A protein surface built largely from loops poses an awkward chemical problem: its charged groups are comfortable in water, and a binder must compensate them for any water it displaces. The site considered here, on a TNase-like domain-containing protein, mixed such groups with aromatic rings and exposed backbone. The binder was a nanobody, whose three binding loops are called CDR1, CDR2 and CDR3.

Target sequence: MVVPASNKLIDYAITGAVEPRTEPIEGRFVTCVGAQRINCVVDGDTFWYRAVKYRISDINTPEIGRPACERERALGLEAQVALLDALNGGDLVMERRERRDTDRYGRKLRVVLHDGRSVGDDMIARGIAHRWEGHKQNWCG

Starting nanobody: QLQLVESGGGLVQAGGSMRLSCAASRNVFIDYWGWHRQAPGKQRELVAKIVGGITDYADSVKGRFTISRDNTKNTVYLQMNSLKVEDTAVYYCAAHLENSDENYWGQGTQVTVSS

Co-folded model of the target and the binder:
Amino acid sequence: MVVPASNKLIDYAITGAVEPRTEPIEGRFVTCVGAQRINCVVDGDTFWYRAVKYRISDINTPEIGRPACERERALGLEAQVALLDALNGGDLVMERRERRDTDRYGRKLRVVLHDGRSVGDDMIARGIAHRWEGHKQNWCG
Amino acid sequence: QLQLVESGGGLVQAGGSMRLSCAASRNVFIDYWGWHRQAPGKQRELVAKIVGGITDYADSVKGRFTISRDNTKNTVYLQMNSLKVEDTAVYYCAAHLENSDENYWGQGTQVTVSS
Repeated sequence: MVVPASNKLIDYAITGAVEPRTEPIEGRFVTCVGAQRINCVVDGDTFWYRAVKYRISDINTPEIGRPACERERALGLEAQVALLDALNGGDLVMERRERRDTDRYGRKLRVVLHDGRSVGDDMIARGIAHRWEGHKQNWCG
Repeated sequence: QLQLVESGGGLVQAGGSMRLSCAASRNVFIDYWGWHRQAPGKQRELVAKIVGGITDYADSVKGRFTISRDNTKNTVYLQMNSLKVEDTAVYYCAAHLENSDENYWGQGTQVTVSS
């Protein structure tokens, strides 16, 4: 079994997609309340940073605002807390992995990394997020 | 129920200016505002949108139209300058409520640009 190379030069030669953009995430986050949106978490895959709205592009998390069932609500709240804790834990960067910078709603599309590891991958392993495959997945059974 | 109320439309000569307003009927957090328009016989098209501090415009209006918002009044604006006859349309505001994940549309306001 050949282990894929992680060298950026090899990735460039294979994919032809180069310019990953990384930016550190700094400061303290809270859960979004009221009308102000500076550094706050909306739910497990959506947050505001420096008054700009971001969507974590590699995952989907359960809905908090309009959940389809109690299980979805409970997992969505767990995902929200997990993202809040991750954002406040330090040593974070966000990385653009989509060719487009924003989605049709104006949210910036980024993967959040802690020490090079996707926060989204950790949330998937915990069962509070699904891999984003272009659509929302079912949380209610 | 949230209602969106547009105002500011009417008749204007080509080359003129006009400002549209759209106010939400309740004090809720709206993360997305958009202006759309529909000319006779054509499909509704996005004109401008604003999320946070990020704005985006249709190519046909770039440099002439400016979207802005006032969160303290739950109101979005569309400043339209250098108007052309082809800008004649019914203009609709759209809003997205972040917490409930709901979309709302206004009833529309007519803008007519005469040559």

All structures and effects on binding described here came from computational prediction, not from experiment. Residues were numbered sequentially along each chain, not by an antibody convention. Each mutant was made from the best design so far and compared with it.

## Mutant 1: K49->M

With K49->M in CDR2, the modelled interface deteriorated sharply. The lysine had donated a hydrogen bond to the backbone of target R104, and the mutant could not be placed with confidence. Methionine has a similar reach but no donor group, so the amine was probably what mattered.

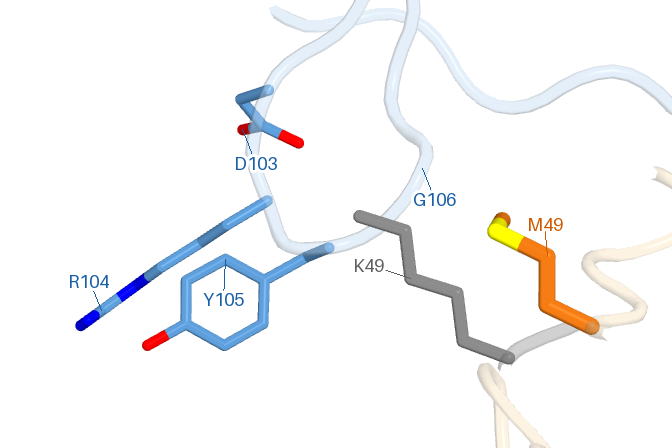
K49->M beside target D103, R104, Y105 and G106, with the old side chain in gray, the new one in orange and target residues in blue. Dashes in these pictures mark polar contacts in a single prediction; a bond that most other predictions lack is treated as absent in the text.

## Mutant 2: N99->S

The modelled interface deteriorated when CDR3 received N99->S. The asparagine had only grazed target R37 and G65, yet the serine mutant had no reliable pose. Such faint contacts did not explain the loss.

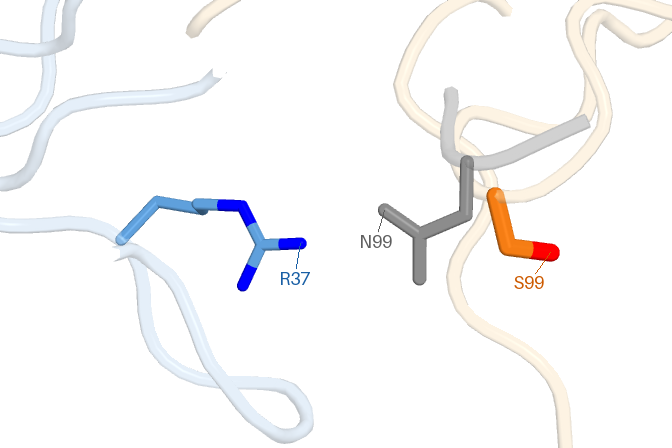
N99->S near target R37, with the mutant laid onto the earlier design's pose.

## Mutant 3: D31->I

D31->I in CDR1 caused a large deterioration of the modelled interface. The aspartate had formed a salt bridge with K53 on a target strand, and no convincing complex emerged without it. Isoleucine presumably offered only hydrocarbon where the lysine needed a countercharge.

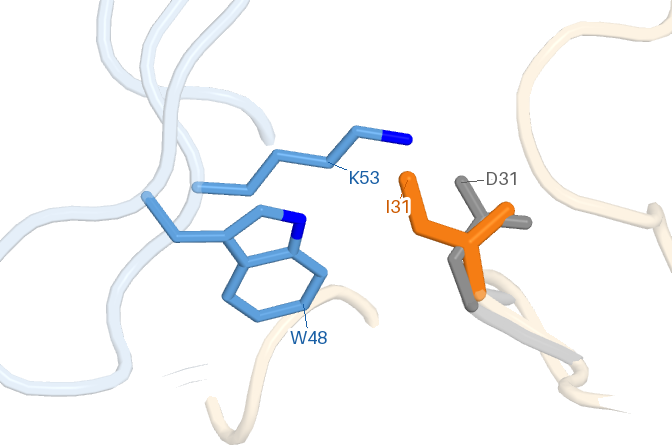
D31->I with target W48 and K53, the mutant superimposed on the earlier design's pose.

## Mutant 4: Y32->E

After Y32->E, also in CDR1, the modelled interface deteriorated. The binder's tyrosine had rested against target Y105, whereas the mutant's placement was uncertain. A flexible, charged glutamate was probably a poor substitute for a broad ring.

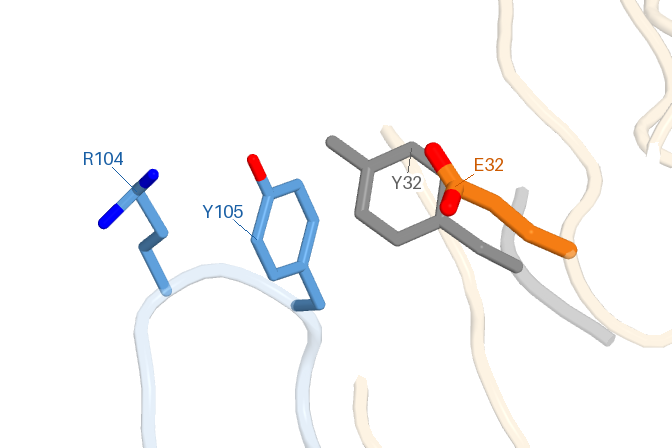
Y32->E next to target R104 and Y105.

## Mutant 5: N103->D

With N103->D in CDR3, the modelled interface improved. The asparagine had made no consistent contact. The aspartate formed a salt bridge with target R104, hydrogen-bonded to and lay against target Y105, and used its backbone to bond with target R66. A negative charge on a side chain of almost the same shape seemed to suit this arginine-rich region.

The pose also shifted, so the benefit may have been shared. Binder H96 met target Y105, binder N99 made a backbone-to-backbone hydrogen bond with target G65, and binder S100 bonded to target E63. Binder V51 and E102 lost their packing against target G106 and R66, respectively. This mutant replaced the starting nanobody as the best design so far.

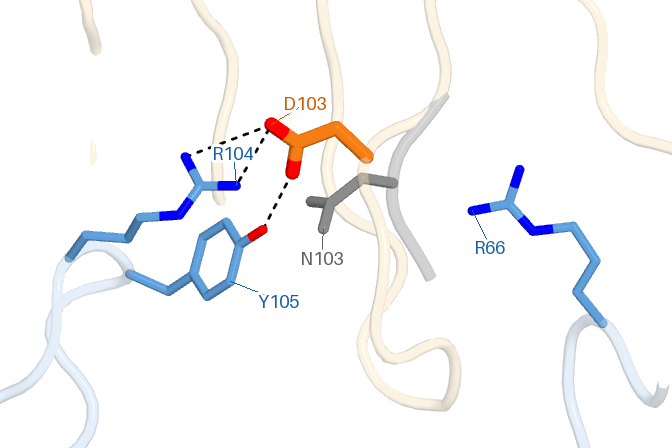
N103->D among target R66, R104 and Y105, with the old binder laid onto the new pose.

## Mutant 6: Y104->D

Y104->D, at the next CDR3 position, improved the modelled interface greatly. The tyrosine had leaned on target R66, while the aspartate formed a salt bridge with it, suggesting that this loop arginine was better served by a countercharge than by a ring. The hydrogen bond from binder K49 to the backbone of target R104 also reappeared. The mutation was carried forward with N103->D.

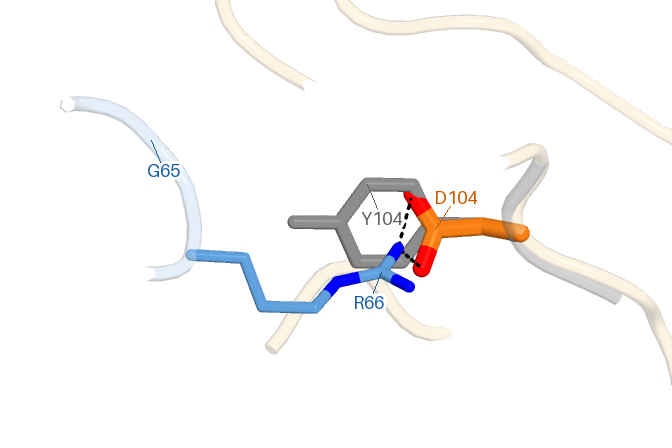
Y104->D beside target G65 and R66.

## Mutant 7: F29->Q

The modelled interface deteriorated severely with F29->Q in CDR1. Phenylalanine had nestled against target A35, R37 and W48, but glutamine merely brushed G34 and R37. Binder D31 and E98 also stopped packing against target W48, and binder K49 lost its hydrogen bond. The ring appeared to brace contacts beyond its own.

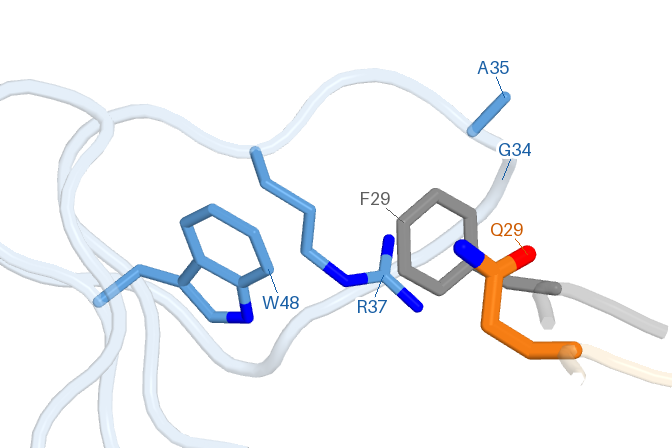
F29->Q with target G34, A35, R37 and W48.

## Mutant 8: D104->E

D104->E left the modelled interface essentially unchanged. Glutamate preserved the salt bridge from CDR3 to target R66 and added some packing against it, so charge seemed to matter more than length. The best design so far kept its aspartate.

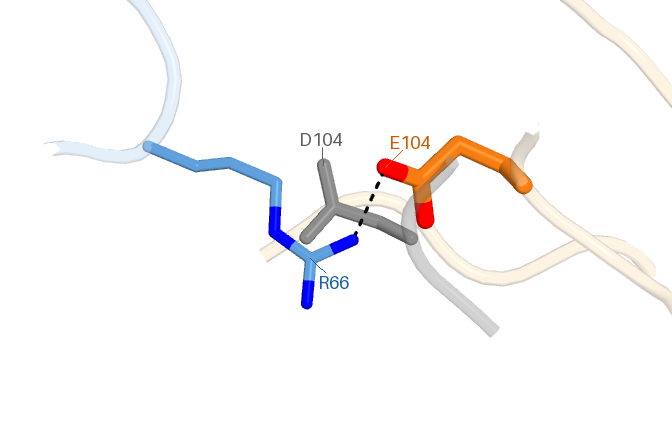
D104->E next to target R66.

## Mutant 9: D103->T

A steep deterioration of the modelled interface followed D103->T. The CDR3 aspartate had engaged both R104 and Y105 of the target, and the threonine mutant gave no trustworthy pose. Threonine cannot form the salt bridge, and its branch close to the backbone may also have disturbed the loop.

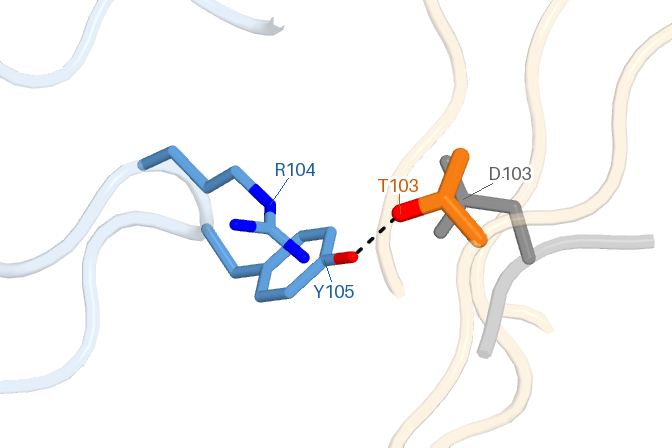
D103->T near target R104 and Y105.

## Mutant 10: Y32->L

Y32->L made the modelled interface deteriorate markedly. Without the CDR1 ring against target Y105, the binder again could not be positioned reliably. Since neither glutamate nor leucine could stand in, the position probably called for tyrosine's shape or its hydroxyl, beyond simple hydrophobicity.

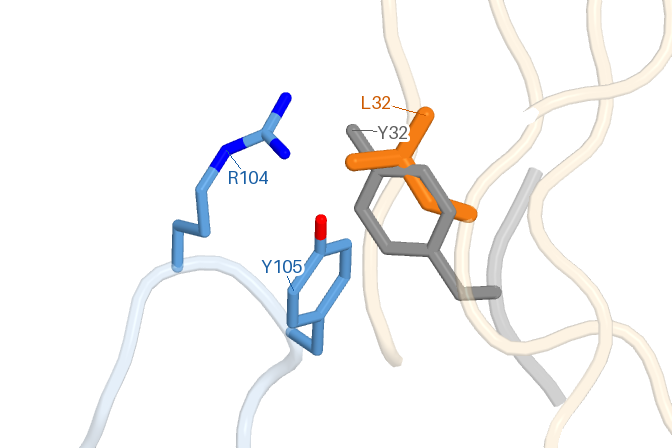
Y32->L beside target R104 and Y105.

## Mutant 11: F29->H

When CDR1 carried F29->H, the modelled interface deteriorated. Histidine retained the packing against target A35 and R37 but not W48, and binder E98 lost its salt bridge to target K53. The penalty was smaller than with glutamine, as might be expected if a small polar ring partly replaced a larger nonpolar one.

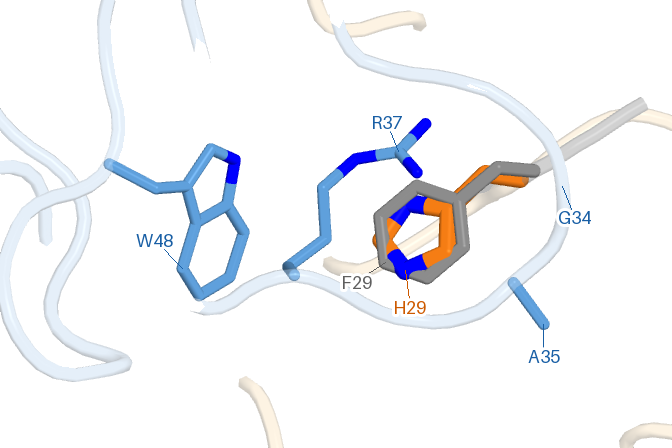
F29->H among target G34, A35, R37 and W48.

## Mutant 12: D31->W

The modelled interface deteriorated greatly with D31->W. Like aspartate, tryptophan lay against target W48 and K53, and it added a hydrogen bond to the backbone of target Y105. Binder H96 gained a bond to Y105 as well, but position 31 no longer formed its salt bridge. Together with the isoleucine result, this suggested that extra contacts could not make up for the missing CDR1 charge.

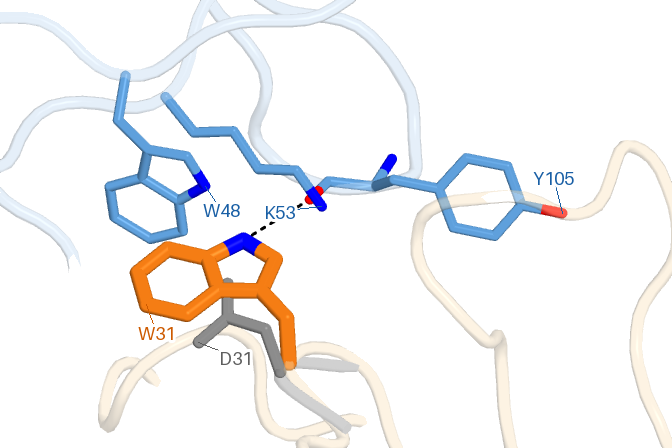
D31->W with target W48, K53 and Y105.

## Mutant 13: D103->S

D103->S led to a deterioration of the modelled interface. Serine kept a hydrogen bond to target Y105 but gave up the packing there and the salt bridge to target R104, while binder S100 lost its bond to target E63. The surviving hydrogen bond may explain why serine cost less than threonine.

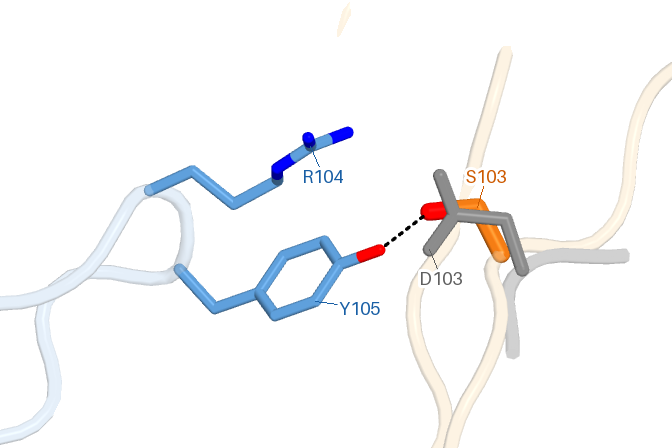
D103->S next to target R104 and Y105.

## Mutant 14: N99->L

Following N99->L in CDR3, the modelled interface deteriorated. The backbone hydrogen bond with target G65 persisted, but the residue's packing moved from G65 to target V42, and binder E98 no longer rested against target W48. Leucine may have gained its hydrophobic contact at its neighbour's expense.

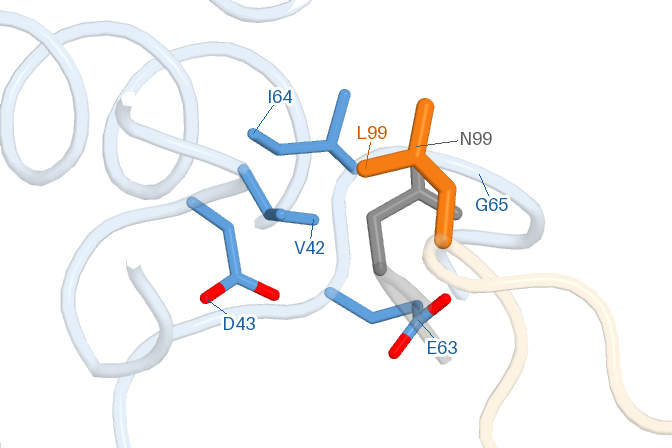
N99->L among target V42, D43, E63, I64 and G65.

## Mutant 15: D101->W

The modelled interface held about steady with D101->W. The CDR3 aspartate had formed a salt bridge with target K136 while sitting near the like charge of target E63. Tryptophan kept the hydrogen bond from its backbone to E63 and spread across target E63, W132 and K136. Added packing and relief from repulsion plausibly offset the lost attraction. The mutation was not retained.

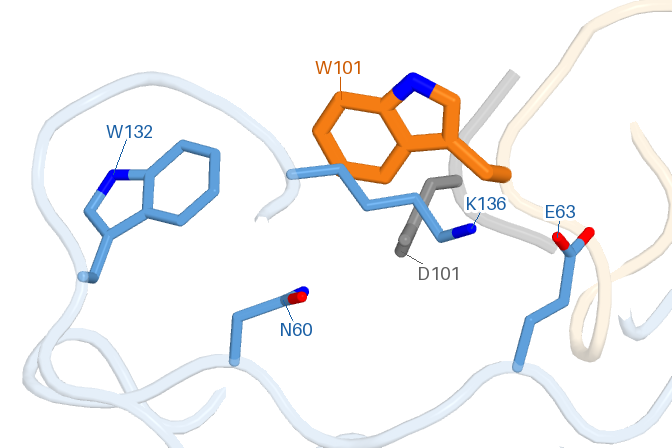
D101->W with target N60, E63, W132 and K136.

## Mutant 16: H96->L

H96->L in CDR3 brought a large deterioration of the modelled interface. Both side chains lay against target Y105, and the visible change was at binder E98, which traded packing against target W48 for R37. The histidine might have helped to shape the loop, but the contacts did not account for so large an effect.

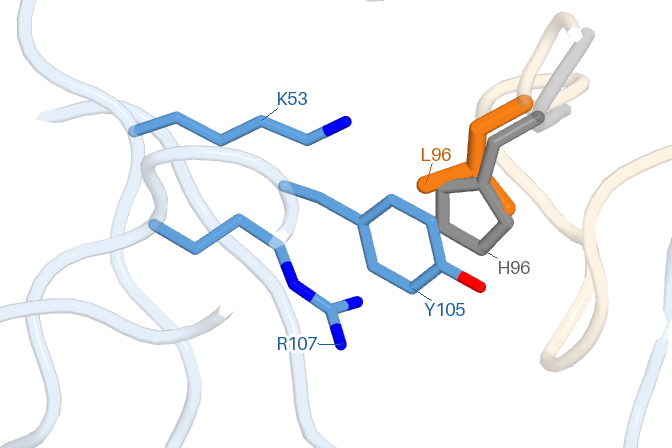
H96->L near target K53, Y105 and R107.

## Mutant 17: N99->Y

With N99->Y, the modelled interface deteriorated. Tyrosine preserved the backbone bond and packing with target G65 and also reached target I64, but binder D31 lost its salt bridge to target K53. As with leucine, a new local contact coincided with a loss elsewhere, and the mutation was set aside.

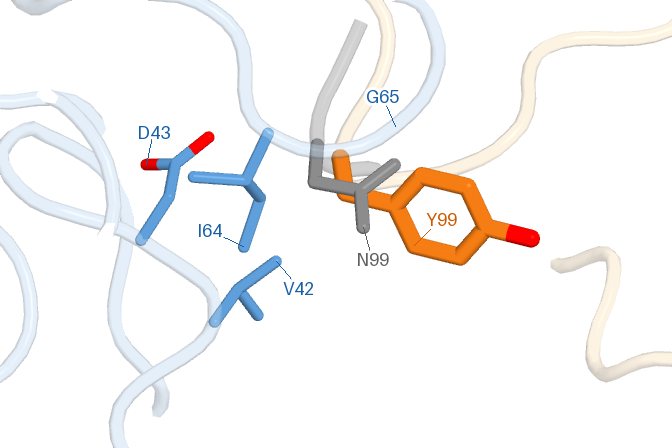
N99->Y beside target V42, D43, I64 and G65.

## The design and its target

The best design overall was mutant 6, carrying N103->D + Y104->D. Its modelled interface was greatly improved over the start and was predicted with confidence.

Final nanobody: QLQLVESGGGLVQAGGSMRLSCAASRNVFIDYWGWHRQAPGKQRELVAKIVGGITDYADSVKGRFTISRDNTKNTVYLQMNSLKVEDTAVYYCAAHLENSDEDDWGQGTQVTVSS

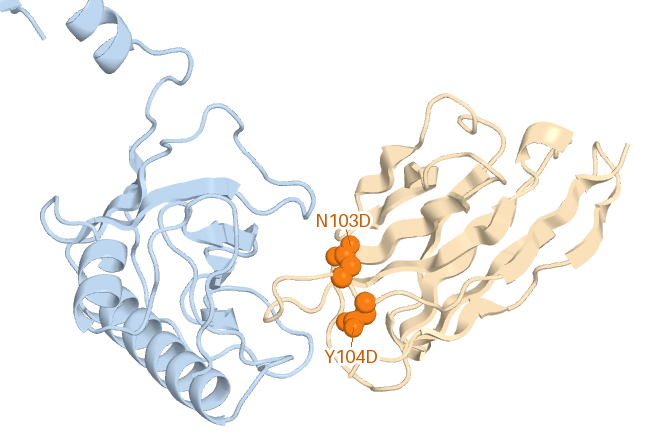
The whole final complex, with the target in pale blue, the binder in pale orange and the side chains that differ from the start as orange spheres.

The predictions favored a binder that met the target's basic residues with carboxylates: D31 opposite target K53, D103 opposite target R104, and either aspartate or glutamate at 104 opposite target R66. Binder E98 bridged target R37 and K53, although no mutant tested it. Rings were preferred alongside these charges, with binder F29 against target A35, R37 and W48, and binder Y32 and H96 against target Y105. Binder K49 supplied a donor to the target backbone, asparagine at 99 outperformed both smaller and larger replacements, and position 101 accepted aspartate or tryptophan.

The changes to avoid, according to the predictions, were neutralizing binder positions 31, 49 or 103, removing the rings at 32 or 96, making 29 polar, and adding bulk that won one contact while costing an established one.